Researcher: The target is a DUF5615 domain-containing protein from Chloroflexota, and the binder is a 63-residue minibinder.

Target sequence: MQGTTSGERSIRLYVDTDITPKLARILRSRGYDVVSAHEIGLAEVTDEGHMTFAAAKRRALLSCNARDFTPIFEDYWFAGRDHSGVIVSAQLELGEMLRRVMAFLDNVTADEMRNNWKNLAEFAERSQS

Starting binder: MKSSSGFSSTLEEMIEDAKELQDALGDLINEAVESGEASNETLRALAIAQYAVKLLIKELESQ

Structure prediction before any mutation:
């Protein structure tokens, strides 16, 4: 039993203002550590402000605005600055986003997400049997 | 130069063209994300391209 347990740390999530705060509330009721920028009065900060807050709080950032957050990710990469990850997504209905986010959080560790960039579509389900 | 620099129209055109390129790369990033078919490596390559254009614009504007 000498395997590392580094993969067991759960992602803590910060949800951008373009996503309904209902997502964060539902995820919290199901035991996930999630906050929404809208809920904590950060709805008017810049995209750089959202990234700075998320990184400082060791939260992965979830956004549907990939075009704006992707250059910010690259700023961090080239400056050698640490962050807890950027997760991008298509615009989705709440139910589908909830399913994908839960699957993501259940299967991706904070260690894996550190300084990483991922598309939520990795957990899309079109038909399942 | 007190007038808005008609003489520097080539530089202004380069800035406009670079900004259009930046916008097109942003749209492509969004399309790639929405499709779900692009690998993370593909998306990162698009992100690097867009970031390089951002740096180019910054350099051009410093002239």
């Amino acid at each position: 039993m000498q395997g590392t347990t580094s993969g067991e740390r759960s992602i803590r999530l910060y949800v951008d203002t373009d996503i309904t705060p209902k997502l964060a509330r539902i995820l919290r009721s199901r035991g996930y550590d999630v906050v929404s920028a809208h809920e904590i009065g950060l709805a008017e900060v810049t995209d750089e402000g959202h990234m700075t807050f998320a990184a400082a709080k060791r939260r992965a950032l979830l956004s549907c605005n990939a075009r704006d957050f992707t250059p910010i990710f690259e700023d961090y990469w080239f400056a050698g600055r640490d962050h807890s990850g950027v997760i991008v997504s298509a615009q989705l209905e709440l139910g589908e986003m909830l399913r994908r986010v839960m699957a993501f959080l259940d299967n991706v560790t904070a260690d894996e997400m550190r300084n990483n960039w991922k598309n939520l579509a990795e957990f899309a389900e079109r038909s399942q049997s | 130069m007190k007038s808005s620099s008609g003489f520097s129209s080539t530089l202004e055109e380069m800035i406009e063209d670079a900004k259009e390129l930046q916008d097109a790369l942003g749209d492509l990033i969004n399309e790639a994300v929405e499709s779900g078919e692009a690998s993370n490596e593909t998306l990162r390559a698009l992100a690097i391209a867009q970031y390089a254009v951002k740096l180019l614009i910054k350099e051009l504007e410093s002239q």

Where do they meet?

Modeller: Every structure and outcome here is a computed prediction, and none is an experimental measurement. The site includes a helical stretch of the target, from A66 to F78, and strand residues including V88, W117 and N119. The binder's first helix puts acidic residues beside target R67, while its second runs past target P71, E74 and D75.

Researcher: Round 1 makes A47R and Q50Y in the second helix. Binder A47 rests against target E74, and Q50 against target P71. What happens?

Modeller: The pair is predicted to be beneficial, and the variant becomes the parent sequence, the best so far and the basis for further substitutions. R47 forms a salt bridge with target E74 and lies against T70, F73 and W117. Y50 covers target T70 and P71. Charge pairing and greater burial probably help, though neither substitution can be credited alone.

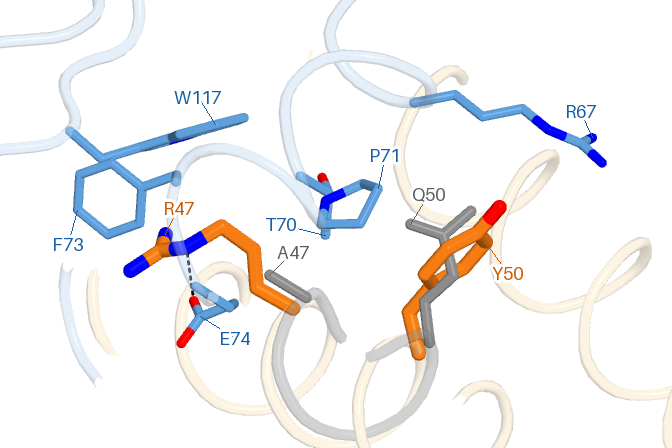
A47R and Q50Y, with old side chains gray and new ones orange, beside target R67, T70, P71, F73, E74 and W117 in blue. In every panel, a dashed line is a polar contact in that particular model; the description keeps to bonds found in a majority of the models.

Researcher: Round 2 combines E13G and L43F. Binder E13, in the first helix, has no lasting target contact, and L43, in the second, now only grazes target N119.

Modeller: This is a better predicted binder, and both substitutions carry forward. F43 sits against target W117 and N119, while G13 makes no consistent contact. The aromatic ring is the likelier cause, although the changes are not separated.

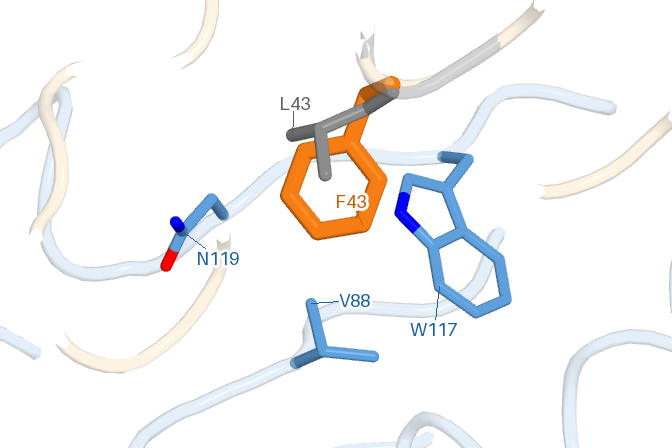
L43F beside target V88, W117 and N119.

Researcher: Round 3 tries R47V and K54R. Binder R47 pairs with target E74 and touches T70, F73 and W117. K54, further along that helix, touches target P71.

Modeller: A large predicted loss, so the parent sequence stays. The variant cannot be placed reliably on the target, leaving no contacts to interpret. Valine lacks arginine's reach and charge, but either substitution could be responsible.

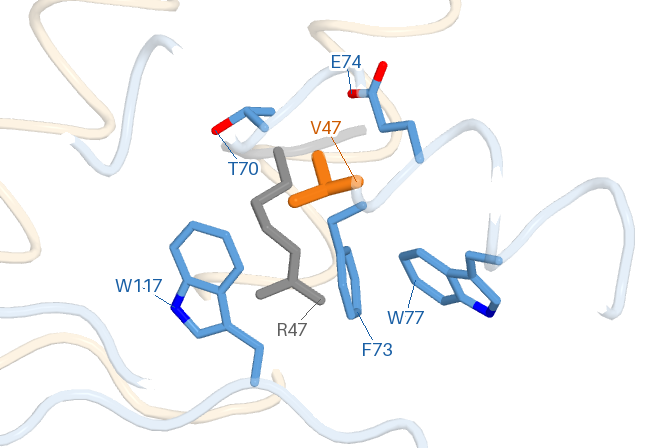
R47V with target T70, F73, E74, W77 and W117.

Researcher: What about Y51R in round 4? This second-helix tyrosine lies against target P71, E74, D75 and F78, and hydrogen-bonds to D75.

Modeller: The variant is expected to be a weaker binder and is dropped. R51 makes a salt bridge with target D75 and still meets E74 and F78, but loses P71. The charge pair apparently does not make up for the ring's fit.

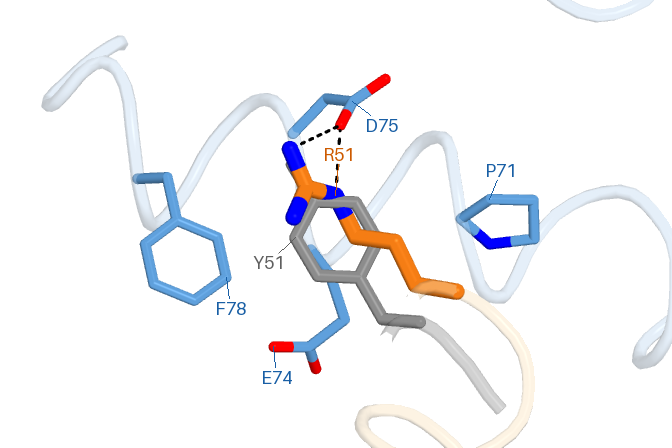
Y51R among target P71, E74, D75 and F78.

Researcher: Round 5 pairs I29M with Y50H. Binder I29, in the first helix, contacts target A66 and T70, while Y50 covers target R67, T70 and P71.

Modeller: Together they are predicted to be strongly deleterious, and neither is kept. No dependable bound arrangement emerges. Flexible methionine or the smaller, more polar histidine might fit poorly around target T70.

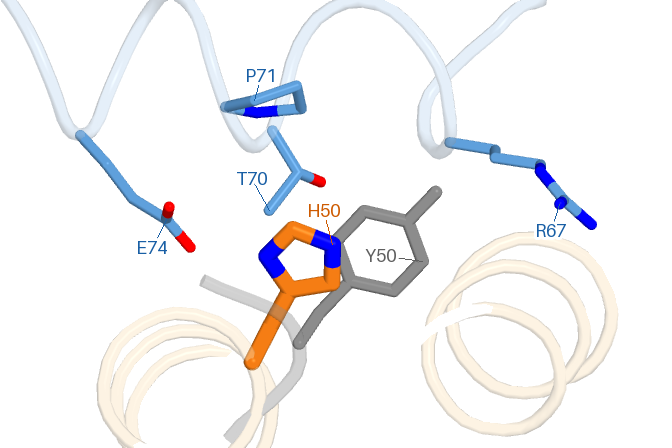
Y50H near target R67, T70, P71 and E74.

Researcher: Round 6 combines Y50H with F43I. That alters the binder rings on target R67, T70 and P71 and on target W117 and N119, respectively.

Modeller: It is a much poorer predicted binder, and the parent sequence stands. Its placement is uncertain. Both side chains shrink, which may reduce burial, but their effects cannot be told apart.

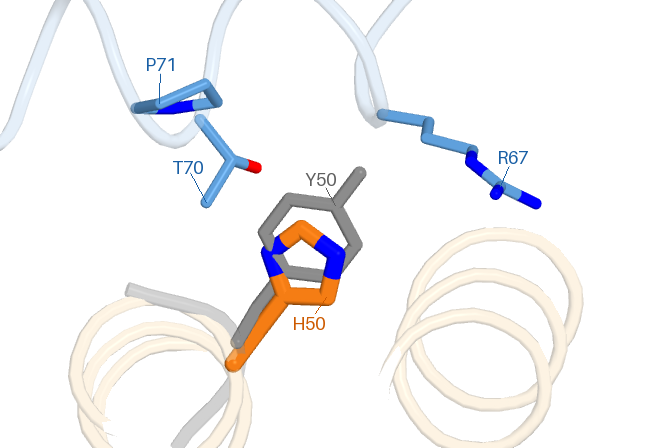
Y50H, with the variant laid onto the parent's pose, beside target R67, T70 and P71.

Researcher: Round 7 makes R47G and I48V. Binder R47 spans target T70, F73, E74 and W117, while its neighbour I48 just brushes E74.

Modeller: The predicted loss is large, and both are discarded. G47 scarcely reaches target T70 and E74, and V48 remains marginal. Binder V33, Y50 and K54 also lose their respective contacts with target V88, T70 and P71. Removing the arginine may loosen the interface, and glycine could also destabilize the helix.

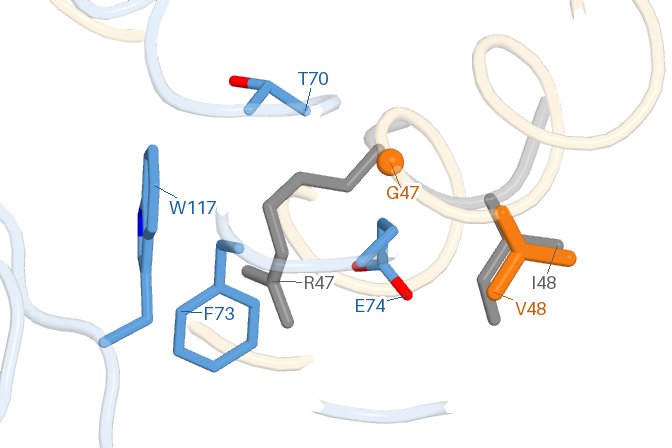
R47G and I48V with target T70, F73, E74 and W117.

Researcher: Round 8 is R47A alone, replacing that same E74-paired arginine with the starting residue.

Modeller: This is expected to be a much weaker binder and is not kept. A47 only skims target T70 and E74, and binder Y50 loses target T70. Binder R44 picks up a salt bridge to E74 without compensating. Since alanine suits helices, the missing side-chain contacts are the likely problem.

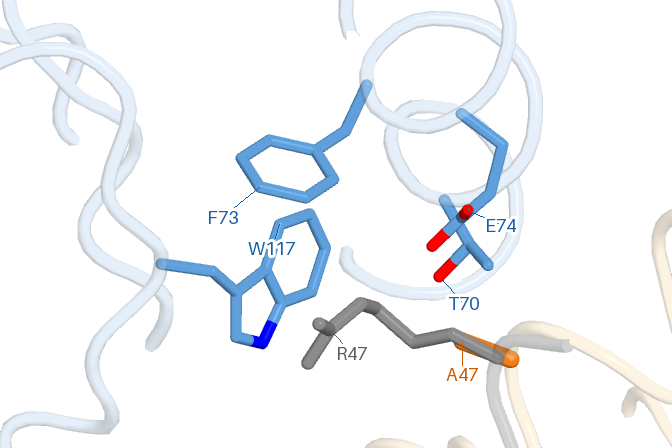
R47A facing target T70, F73, E74 and W117.

Researcher: And R47V by itself in round 9, at the same patch of target T70, F73, E74 and W117?

Modeller: It is predicted to be strongly deleterious, so arginine stays. There is no trustworthy pose, and this substitution alone could account for round 3. Glycine, alanine and valine all lack the length and positive charge that this position seems to need.

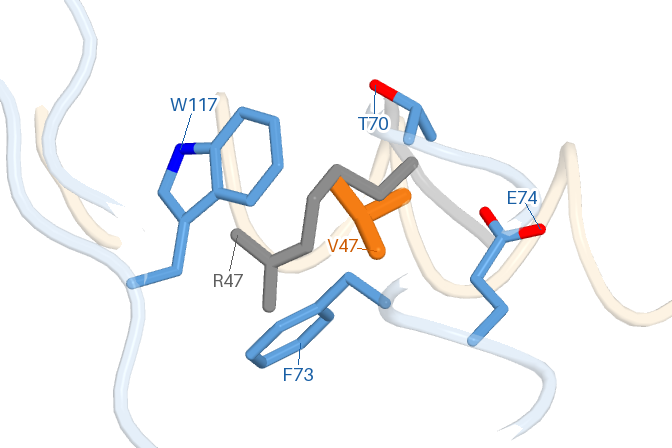
R47V beside target T70, F73, E74 and W117.

Researcher: Round 10 brings G36Y and K54S. Binder G36, in the loop between the helices, lightly touches target N119 and A121, and K54 rests on target P71.

Modeller: A large predicted loss leaves the parent sequence unchanged. Y36 hydrogen-bonds to target R100 and contacts A121 and A124, but S54 has no stable partner. Binder V33 loses target V88, and R47 no longer lies closely against target E74. The new loop contacts may come at the expense of established ones, though K54S could also be responsible.

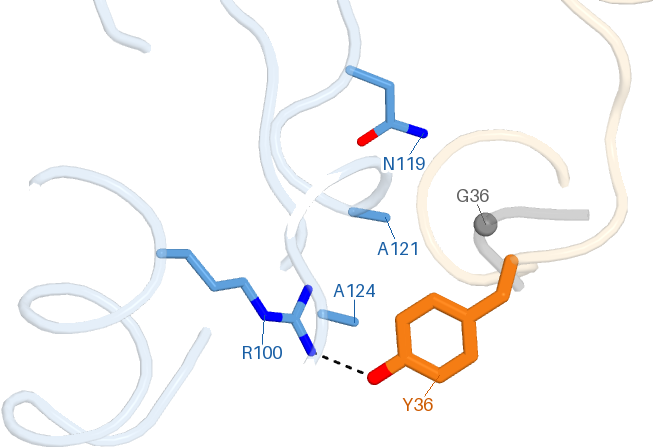
G36Y with target R100, N119, A121 and A124.

Researcher: Round 11 isolates F43I, replacing the ring against target W117 and N119.

Modeller: The variant is a far poorer predicted binder and is set aside. It has no reliable placement. Isoleucine is hydrophobic too, so phenylalanine's size or flat shape probably matters. This substitution could explain round 6 without any contribution from Y50H.

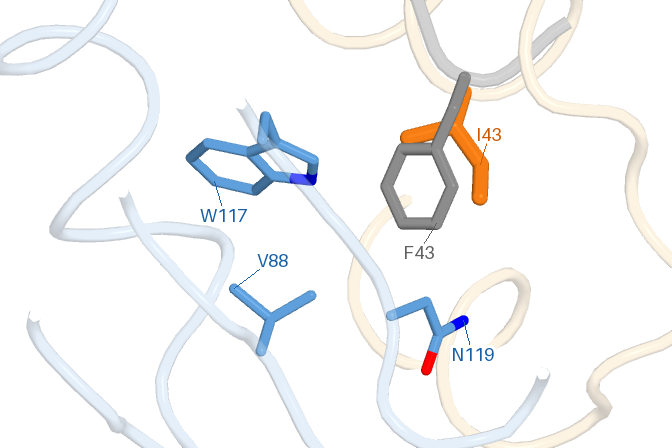
F43I near target V88, W117 and N119.

Researcher: Round 12 makes N30D in the first helix. In the parent sequence, N30 has only a glancing contact with target R67.

Modeller: That is a predicted gain, and D30 joins the parent sequence. It forms a salt bridge with target R67, which also gains a hydrogen bond to the backbone of binder G26. Aspartate adds negative charge with little change in size, which plausibly suits the arginine.

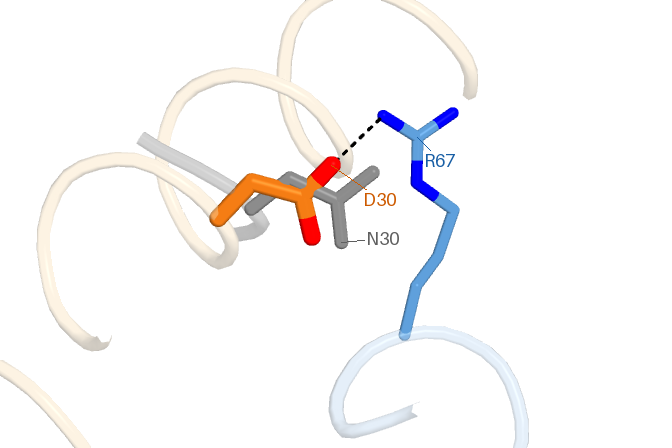
N30D beside target R67.

Researcher: Round 13 tries D27T and F43L. Binder D27 has a salt bridge to target R67, and F43 contacts target W117 and N119.

Modeller: The combination is expected to be a much weaker binder, and neither change survives. Its bound position is unresolved. Losing the charge, the ring or both could explain the result.

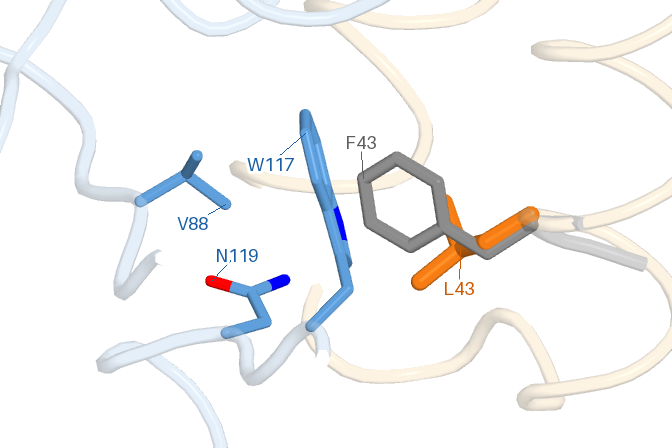
F43L, with the variant laid onto the parent's pose, near target V88, W117 and N119.

Researcher: Round 14 takes F43L alone, again opposite target W117 and N119. How does it fare?

Modeller: It is predicted to be strongly deleterious, so phenylalanine remains. L43 makes no persistent contact, binder A32 loses its backbone hydrogen bond to target N119, and V33 loses target A90. The ring may help seat the first helix too, which supports L43F as the useful change in round 2.

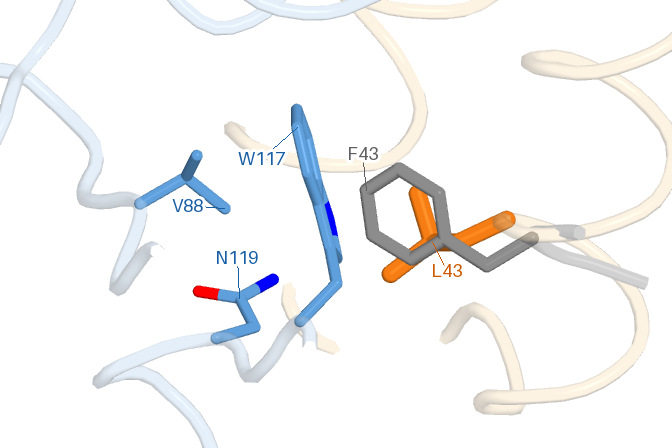
F43L with target V88, W117 and N119.

Researcher: Round 15 is K54Y, where the binder's lysine leans on target P71.

Modeller: This is expected to be a stronger binder and becomes the parent sequence. Y54 touches the same P71, so the contacts alone do not explain the difference. Aromatic rings often stack well on proline, which is one possibility.

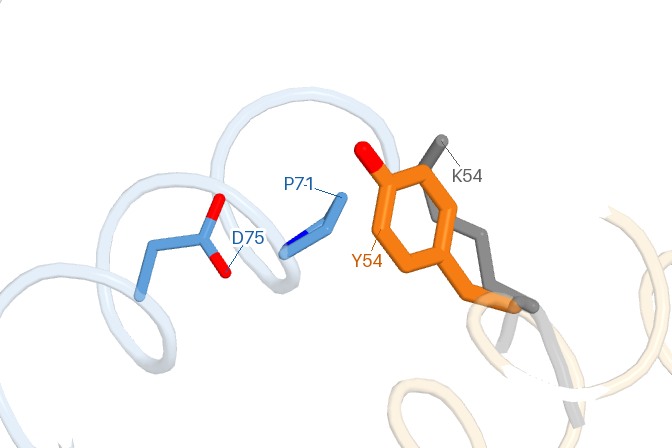
K54Y near target P71 and D75.

Researcher: Round 16 combines D30Y and F43I. Binder D30 pairs with target R67, and F43 lies against target W117 and N119.

Modeller: The result is a large predicted loss, and both are rejected. No pose is dependable. D30Y removes a negative charge, but F43I is already predicted to be damaging alone, so the tyrosine's effect is unknown.

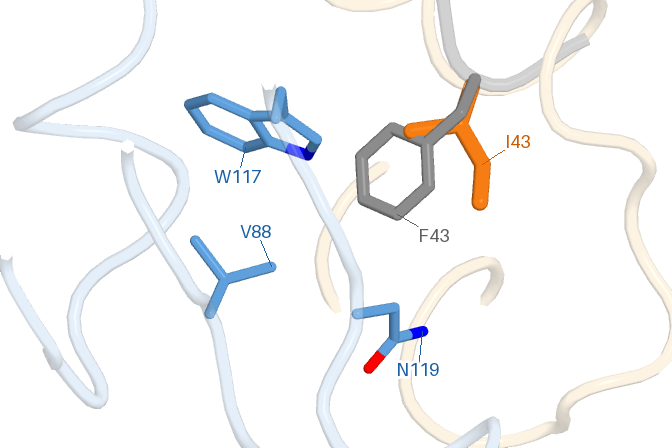
F43I, with the variant laid onto the parent's pose, beside target V88, W117 and N119.

Researcher: Round 17 makes S3F in the binder's N-terminal loop, where serine has no regular target contact.

Modeller: It is predicted to be neutral, and the parent sequence keeps serine. F3 finds no lasting partner either, presumably because it lies away from the interface.

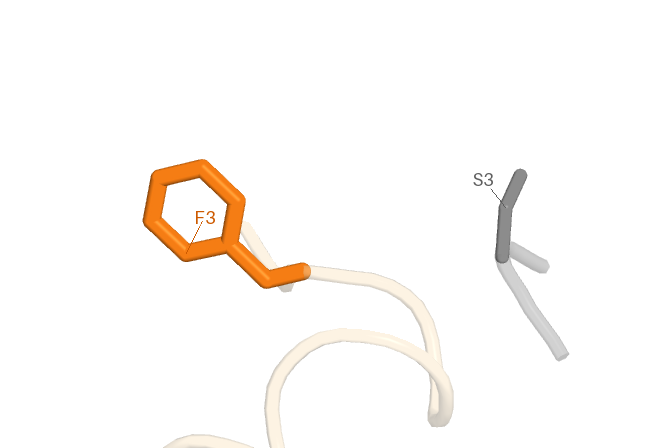
S3F, with the old binder laid onto the new pose and no target residue close enough to draw.

Researcher: Which design is best overall?

Modeller: The one from round 15, carrying E13G, N30D, L43F, A47R, Q50Y and K54Y. It is a far better predicted binder than the starting design, with a confidently modelled interface.

Final binder: MKSSSGFSSTLEGMIEDAKELQDALGDLIDEAVESGEASNETFRALRIAYYAVYLLIKELESQ

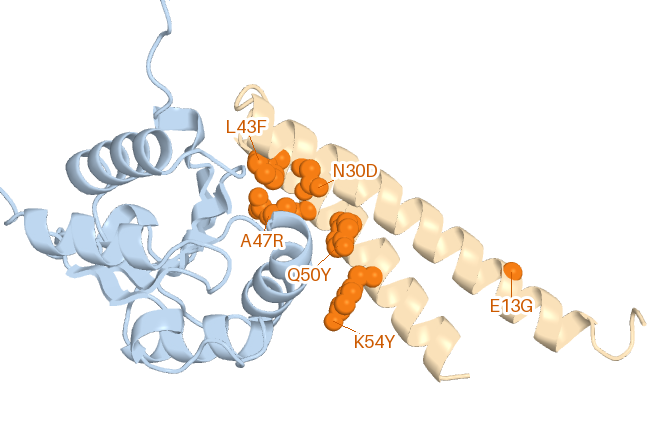
The whole final complex, with the target pale blue, the binder pale orange and side chains that differ from the start as orange spheres.

Researcher: What does this target want from a binder?

Modeller: The predictions favor matching charges at two places: binder D23, D27 and D30 around target R67, and a long, positive R47 that reaches target E74 while lying across T70, F73 and W117. They also favor aromatic rings along the second helix, with F43 against target W117 and N119, and tyrosines at 50, 51 and 54 around target P71. The case for Y50 is less certain because it never changes alone. On the first helix, I29 and V33 supply hydrophobic contacts, and the backbone at 32 and 33 hydrogen-bonds to target N119.

The predictions argue against short side chains at binder position 47, leucine or isoleucine at 43, and arginine at 51. They also caution against judging a substitution by a new salt bridge or loop contact without checking which existing contacts are lost.